Interviewer: The target is a bacterial 3D domain-containing protein, and the binder is a nanobody.

Target sequence: MIAEHTVVATAYSSTPDQTDDTPFTTASGTTVRDGIVATNFLPFGTLIRIPKLFGDKIFVVEDRMNRRYKTRIDIWFPERELAKIFGIKKVSIEVVAMAPQN

Starting nanobody: QLQLVETGGGLVKPGGSLRLSCVVSGFSIPMYAIAWVRQAPGKELEWVSTIIPFAGKIYYEDSVRGRFTISTDNAKNTLYLQMSSLKPEDTAVYYCARSLNADYRRPEDFEPWGQGTQVTVSS

This is the structural model for those sequences.
Amino acid sequence: MIAEHTVVATAYSSTPDQTDDTPFTTASGTTVRDGIVATNFLPFGTLIRIPKLFGDKIFVVEDRMNRRYKTRIDIWFPERELAKIFGIKKVSIEVVAMAPQN
Amino acid sequence: QLQLVETGGGLVKPGGSLRLSCVVSGFSIPMYAIAWVRQAPGKELEWVSTIIPFAGKIYYEDSVRGRFTISTDNAKNTLYLQMSSLKPEDTAVYYCARSLNADYRRPEDFEPWGQGTQVTVSS
Repeated sequence: MIAEHTVVATAYSSTPDQTDDTPFTTASGTTVRDGIVATNFLPFGTLIRIPKLFGDKIFVVEDRMNRRYKTRIDIWFPERELAKIFGIKKVSIEVVAMAPQN
Repeated sequence: QLQLVETGGGLVKPGGSLRLSCVVSGFSIPMYAIAWVRQAPGKELEWVSTIIPFAGKIYYEDSVRGRFTISTDNAKNTLYLQMSSLKPEDTAVYYCARSLNADYRRPEDFEPWGQGTQVTVSS
């Protein structure tokens, strides 16, 4: 564990047929998938855990969120209804590695 | 790629216990609603129980409430069904399945499914 933060977490999903060109493309240029998180305060490629909710599951920072949110995370969910059930929560996250960015 | 594999079925006398396991690969159990569904011979699919691990929500069909316990081990990406006080009417093939919608009780909307494990409760 490199660092621990207490943050507000929200959830989002992508709808295949509803939005324009890039509903599935992250701010870092990758395709959304299970295990992606959006945030503005960690570098792309940062690996985190959210132990209380997701145990040992590793999330990777590959997306950004609205720039007004300086210290929140937004968790990509594969299902819109599950994202709605997640809602908004205060959670502890663990930074477990920074990506090798060259 | 996505795979669910059920184990733990068998023959047991009425009043007995069994623990079913469902090992999942290709997706992370905590991110989804995951269910047990059963099918008795000649009958339609019957939803048994659902867990939504990140939300701490657990649901049971009325006839199994108090006798069956659903749980997960997120580190092993495994779903369990502890069955106690088994009755002959619990005889069925038991499947684990992932729900892809908010209606965690409608098997027609579940994907993917395991191969099933046979539970037989007989004297």

What is the site like?

Designer: It is a hydrophobic patch, including target F54, F77, L82, I85 and F86, with charged residues nearby. Nothing here is measured: structures and outcomes alike are computed. Numbering is sequential along each chain, with no antibody scheme, and both chains have an F54.

Interviewer: Take P30→L + F54→L. Binder P30, in CDR1, rests on target F54, while binder F54, in CDR2, meets target F54, F77, L82, I85 and F86. What happens?

Designer: The mutant ranks far lower than the start and has no reliable pose. Leucine may cover the patch less well than a ring, though either substitution could be responsible.

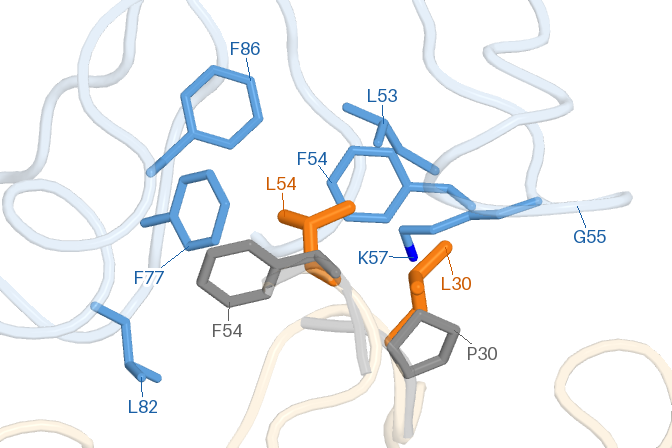
Binder P30→L + F54→L is laid onto the earlier pose, with old side chains gray, new ones orange, and target residues, including F54, F77 and L82, blue. In every panel, a dashed line is a polar contact in that particular model; a bond that most other predictions lack is treated as absent in the text.

Interviewer: And Y32→N + I52→W? Binder Y32, in CDR1, lies against target P78, and binder I52, in CDR2, grazes target L82 and I85.

Designer: It ranks far lower, and its placement is uncertain. Aromatic rings pack well against proline, so asparagine may give up a useful contact. Tryptophan may also crowd the target's helix.

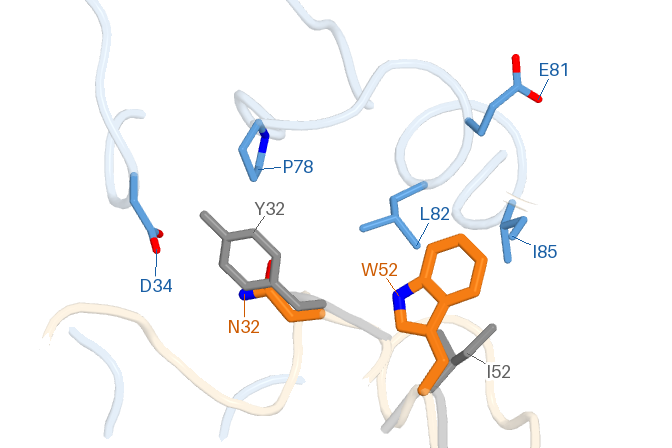
Binder Y32→N + I52→W is overlaid on the earlier pose near target P78, L82 and I85.

Interviewer: What about F54→L + A102→N? That changes the binder's ring on the patch and a CDR3 alanine touching target E81.

Designer: This falls far lower than the start, with no dependable contacts to read. F54→L has now fared badly with two different partners, which casts suspicion on it without isolating it.

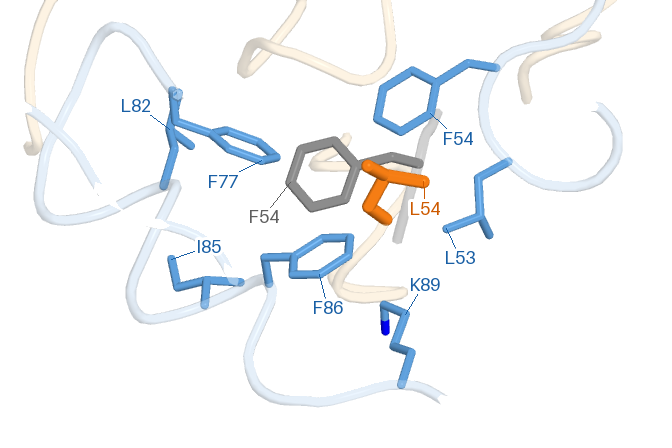
Binder F54→L is shown among target F54, F77, L82, I85 and F86.

Interviewer: Y32→V + A102→V puts valines where the binder meets target P78 and E81. How does it do?

Designer: Lower than the start. No clear binding position emerges, but a short, branched valine probably cannot reproduce tyrosine's broad contact with the proline.

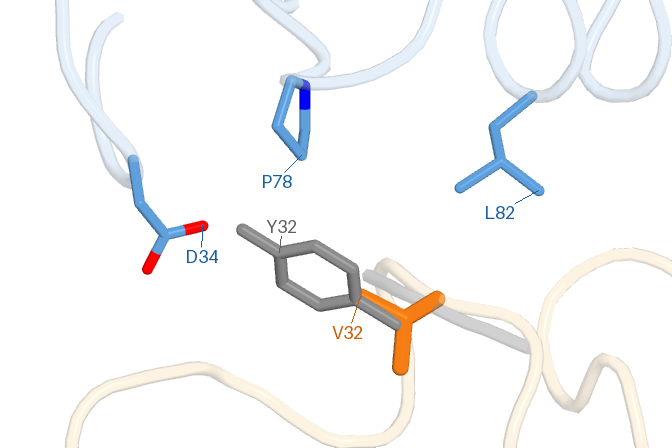
Binder Y32→V appears beside target D34, P78 and L82.

Interviewer: In CDR1, binder S28 hydrogen-bonds to and leans on target K57, and binder M31 nestles among target F54, K57, F59 and F77. What does S28→R + M31→T do?

Designer: The pair ranks lower, and its position on the target is unresolved. Arginine might repel the target's lysine, while threonine lacks methionine's flexible reach toward the aromatic rings.

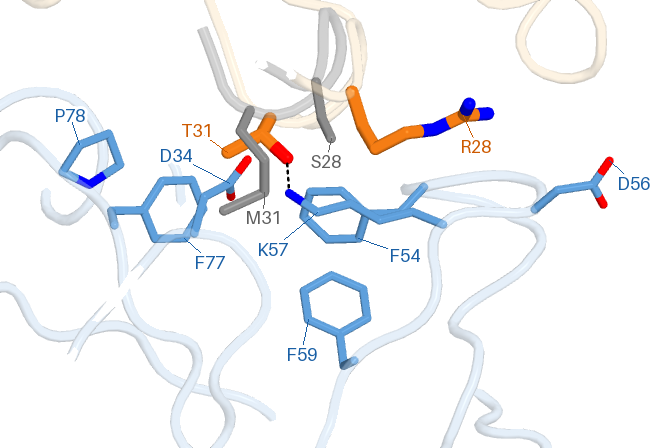
Binder S28→R + M31→T is drawn with target F54, K57, F59 and F77.

Interviewer: Consider I52→M + F54→G, changing the binder's light touch on target L82 and I85 along with its ring on the patch.

Designer: That ranks far lower, without a trustworthy pose. Glycine leaves no side chain to cover the patch and may loosen CDR2, losses that methionine seems unable to offset.

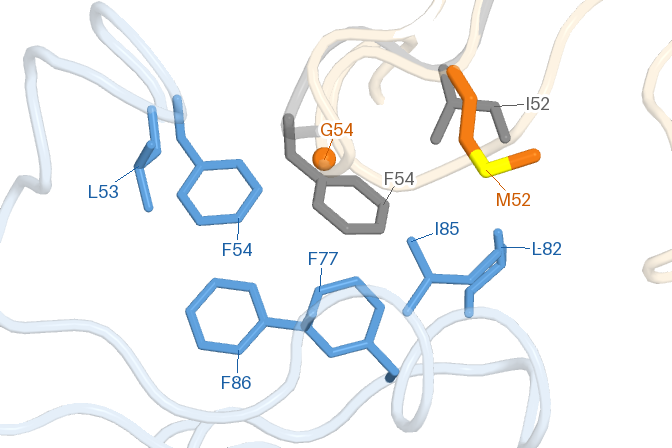
Binder I52→M + F54→G is superimposed on the earlier pose by target F77, L82, I85 and F86.

Interviewer: And S99→T + A102→P, in CDR3? Binder S99 has no consistent target contact, and binder A102 touches target E81.

Designer: It comes out lower, so the start remains the running best. With the pose uncertain, contacts offer no explanation. Either substitution could alter the loop's shape.

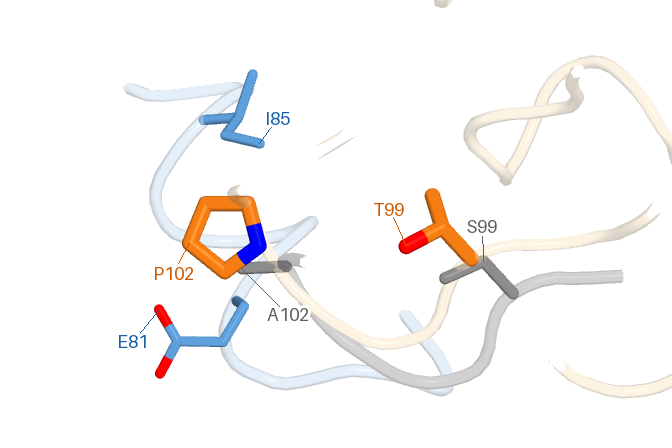
Binder S99→T + A102→P is shown with target E81 and I85.

Interviewer: What of A33→I + A55→V? Binder A33, in CDR1, brushes target L82, and binder A55, in CDR2, brushes target I85.

Designer: This mutant ranks higher and becomes the running best, so both substitutions carry forward. Binder I33 packs against target L82, and binder V55 against target I85 and F86. Binder Y32 also gains target L82, while binder S28 stops packing against target K57 but keeps its hydrogen bond. The larger hydrophobic side chains probably fill space the alanines leave open, though neither can be credited alone.

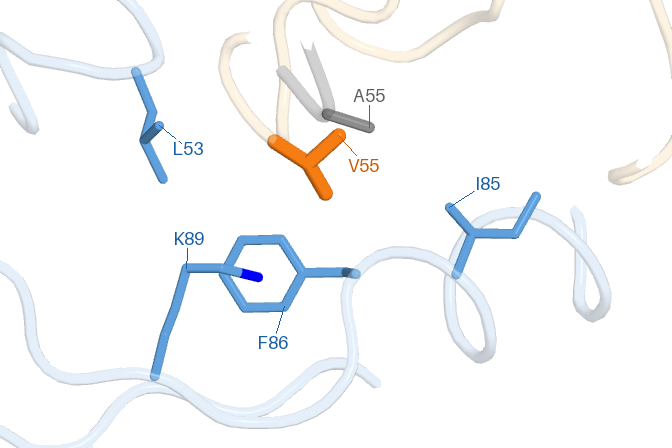
Binder A55→V is pictured near target L53, I85, F86 and K89.

Interviewer: From there, take Y32→P + L100→W. Binder Y32 now contacts target P78 and L82, and binder L100, in CDR3, skims target E81.

Designer: It ranks far lower than the running best and cannot be placed reliably. Proline removes the aromatic ring and may strain the CDR1 backbone, and tryptophan may be too bulky for its spot.

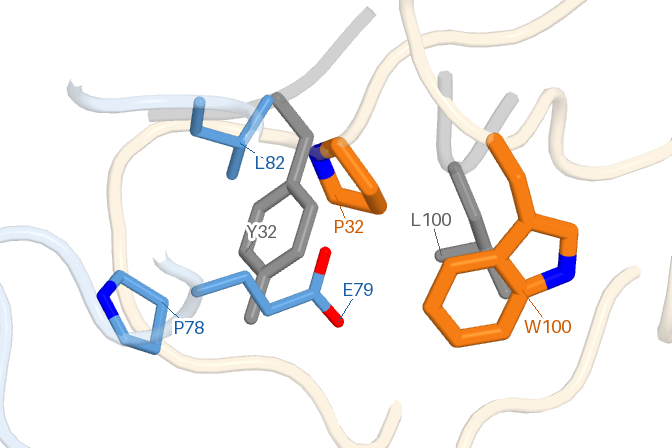
Binder Y32→P + L100→W appears with target P78, E79 and L82.

Interviewer: How about P30→F + V55→F? Binder P30 sits on target F54, and binder V55 on target I85 and F86.

Designer: Far lower, with no settled pose. Both positions already touch the target, so there may be no room for large rings, however hydrophobic the surface.

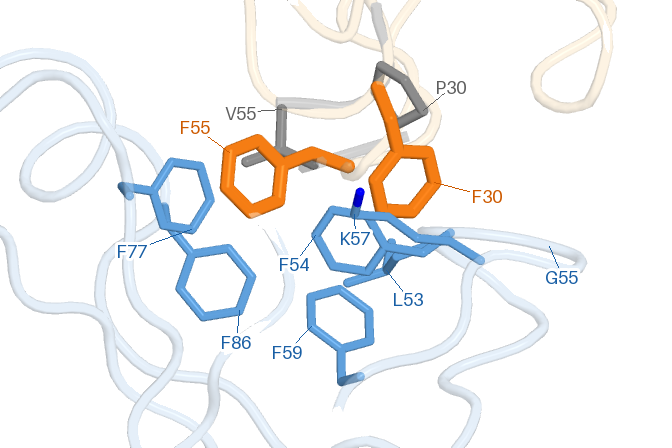
Binder P30→F + V55→F is laid onto the earlier pose near target L53, F54, K57 and F86.

Interviewer: Y32→I + F54→Y changes the binder's ring on target P78 and L82 and its ring in the middle of the patch. What is the result?

Designer: The ranking is far lower, and the new contacts are uncertain. Tyrosine at 54 may bury a hydroxyl without a partner, while isoleucine at 32 loses a flat aromatic face.

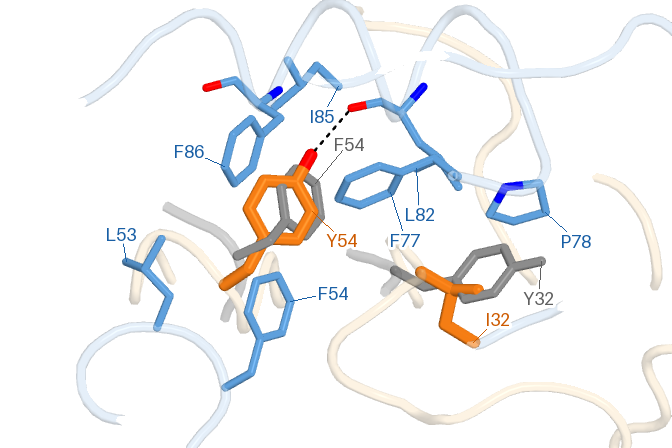
Binder Y32→I + F54→Y is drawn among target F54, F77, P78 and L82.

Interviewer: And P53→F + F54→D? Binder P53, in CDR2, just reaches target L53, while its neighbour F54 covers the patch.

Designer: The mutant lands far lower than the running best, with no dependable placement. Burying a charged aspartate among hydrophobic side chains would be costly, since it must shed its water, and a ring one position earlier apparently cannot compensate.

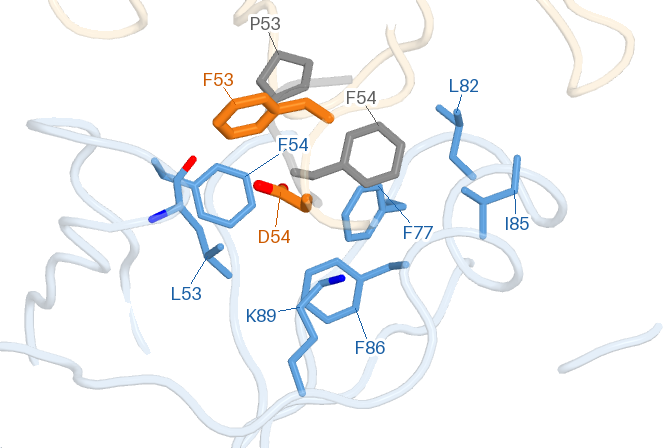
Binder P53→F + F54→D is shown with target L53, F54, F77, L82 and F86.

Interviewer: Y32→M + P53→I replaces the binder's tyrosine on target P78 and L82 and its proline near target L53. Where does that rank?

Designer: Far lower, and the pose is unclear. Methionine is hydrophobic, but its flexible chain may be a poor stand-in for a rigid ring. The branched isoleucine could also disturb the CDR2 turn.

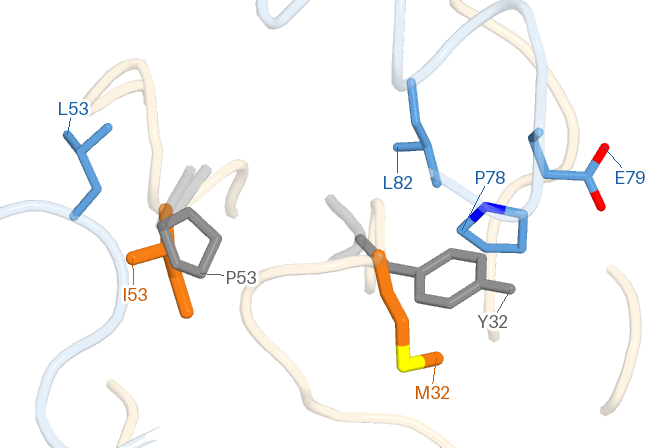
Binder Y32→M + P53→I appears near target L53, P78, E79 and L82.

Interviewer: What about I33→L + F54→Y? Binder I33 touches target L82, and binder F54 meets that same leucine and the rest of the patch.

Designer: This too ranks far lower and lacks a convincing pose. Binder Y32 is intact here, which strengthens the case against a hydroxyl at binder position 54, although leucine's different branching could contribute.

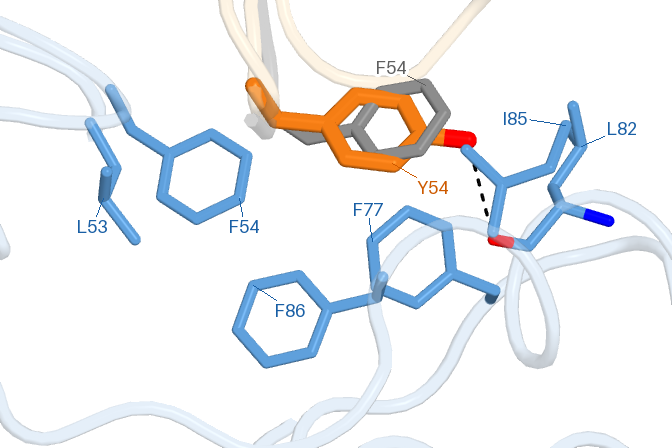
Binder F54→Y is pictured among target F54, F77, L82, I85 and F86.

Interviewer: Take S28→I + F54→N, at the binder's serine that hydrogen-bonds to target K57 and its ring on the patch.

Designer: It ranks far lower than the running best, leaving no reliable contacts to inspect. Isoleucine's side chain cannot make that hydrogen bond, and asparagine is probably too small and polar for the patch.

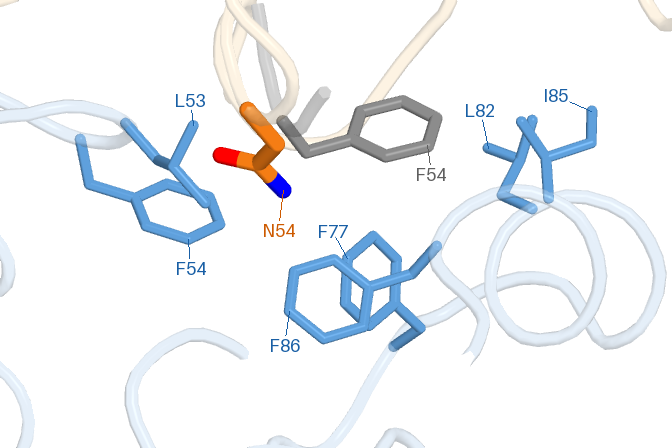
Binder F54→N is overlaid on the earlier pose beside target F54, F77, L82, I85 and F86.

Interviewer: How does P53→Q + L100→S fare? Binder P53 grazes target L53, and binder L100 grazes target E81.

Designer: It ranks higher, and both substitutions join the running best. Binder S100 hydrogen-bonds to target E79 and sits against target L82, while binder Q53 makes only light contact with target L53, F54 and G55. Trading a little-used leucine for a small polar residue that pairs with a glutamate is the likelier source of the gain, but the two substitutions are not separated.

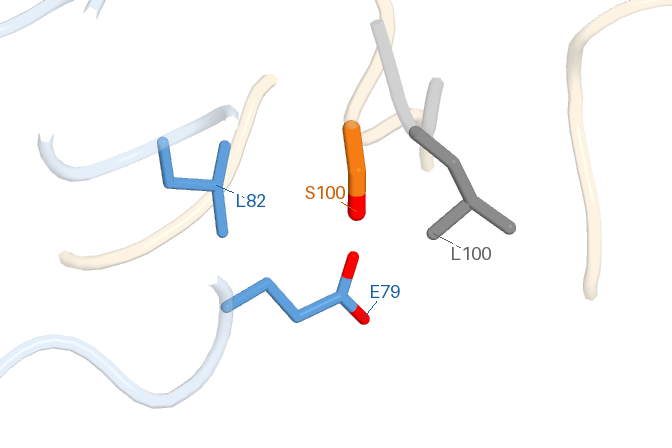
Binder L100→S is drawn with target E79 and L82.

Interviewer: On that design, consider P30→S + D103→H. Binder P30 rests on target F54, and binder D103, in CDR3, has no lasting target contact.

Designer: The mutant ranks about level with the running best and is not carried forward. Binder S30 still meets target F54 and adds a hydrogen bond to target K57, while binder H103 finds no regular partner. Elsewhere, binder Y32 gains contact with target E79, and binder A102 loses the contact it now has with target I85. The gains and the loss may cancel.

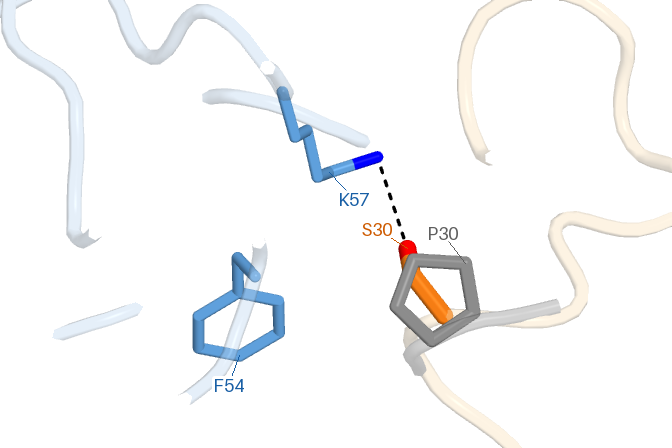
Binder P30→S is shown beside target F54 and K57.

Interviewer: And P30→S + N101→S? That takes the same binder proline on target F54, along with a CDR3 asparagine that skims target I85.

Designer: The ranking is about unchanged, so the running best stays. Binder S30 keeps the contact with target F54, this time without the bond to target K57, and binder S101 skims target I85 as before. Binder Y32 now touches and hydrogen-bonds to target E79, with no evident benefit. Together, the two mutants suggest that a small residue other than proline can serve at binder position 30.

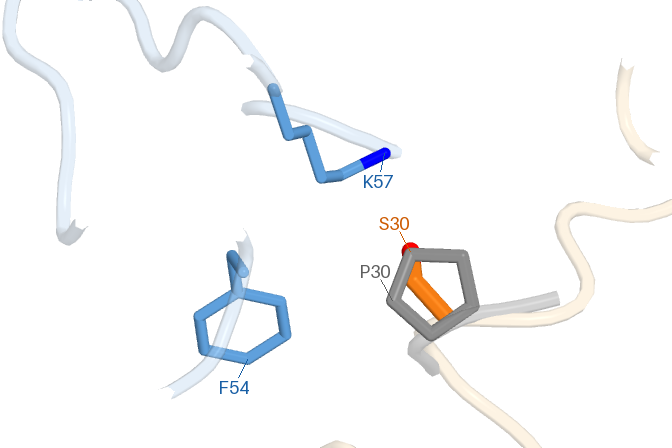
Binder P30→S in this mutant appears with target F54 and K57.

Interviewer: What does I29→L + A102→P do? Binder I29, in CDR1, makes no consistent target contact, and binder A102 lies against target I85.

Designer: It ranks about the same, and neither substitution is kept. Binder L29 likewise makes no regular contact, and binder P102 takes over the contact with target I85. Since proline seems tolerated here, S99→T may explain the earlier drop with A102→P, although the surrounding design has changed since then.

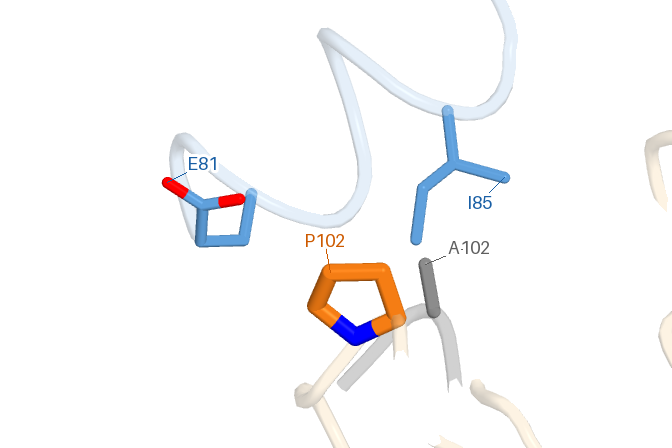
Binder A102→P is pictured near target E81 and I85.

Interviewer: Which design is best overall?

Designer: The one carrying A33→I + P53→Q + A55→V + L100→S. It ranks far higher than the start, and its interface is predicted with moderate confidence.

Final nanobody: QLQLVETGGGLVKPGGSLRLSCVVSGFSIPMYIIAWVRQAPGKELEWVSTIIQFVGKIYYEDSVRGRFTISTDNAKNTLYLQMSSLKPEDTAVYYCARSSNADYRRPEDFEPWGQGTQVTVSS

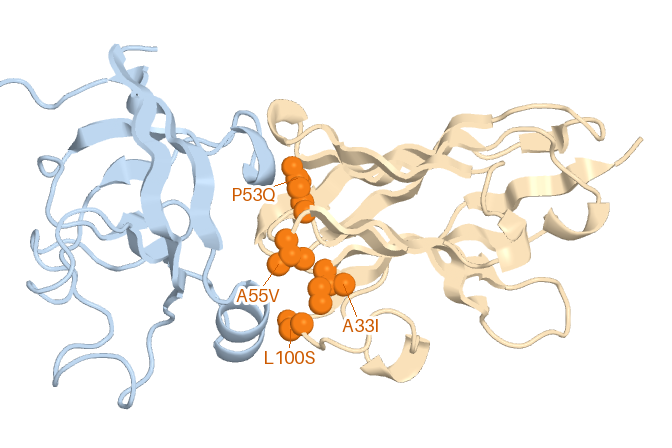
The whole final complex is shown with the target pale blue, the binder pale orange, and the side chains that differ from the start as orange spheres.

Interviewer: So what does this target want from a binder?

Designer: The predictions favor a hydrophobic core built on three binder residues. Phenylalanine at 54 covers target F54, F77, L82, I85 and F86, tyrosine at 32 lies on target P78 and L82, and a long, flexible methionine at 31 reaches target F54, K57, F59, F77 and P78. Beside them, medium-sized hydrophobic side chains at binder 33 and 55 are favored as a pair, though only V55, on target I85, remains a clear contact in the final model.

Around the rim, they favor small polar residues with partners: binder S28 bonds to target K57 and binder S100 to target E79, while N74 in the binder's framework bonds to the backbone of target F54. Compact residues suit binder 30, where proline or serine serves, and binder 102, where alanine or proline does.

Interviewer: And what should a design avoid?

Designer: Above all, the predictions disfavor replacing binder F54 or Y32. Every mutant that changes F54 ranks far lower, even with leucine or tyrosine, and every one that changes Y32 ranks lower, usually by a lot. Large rings at binder 30, 52, 53, 55 and 100 also appear only in mutants that rank far lower. Each of those mutants has two substitutions, so the blame is inferred, but the pattern favors keeping the aromatic core and making modest changes around it.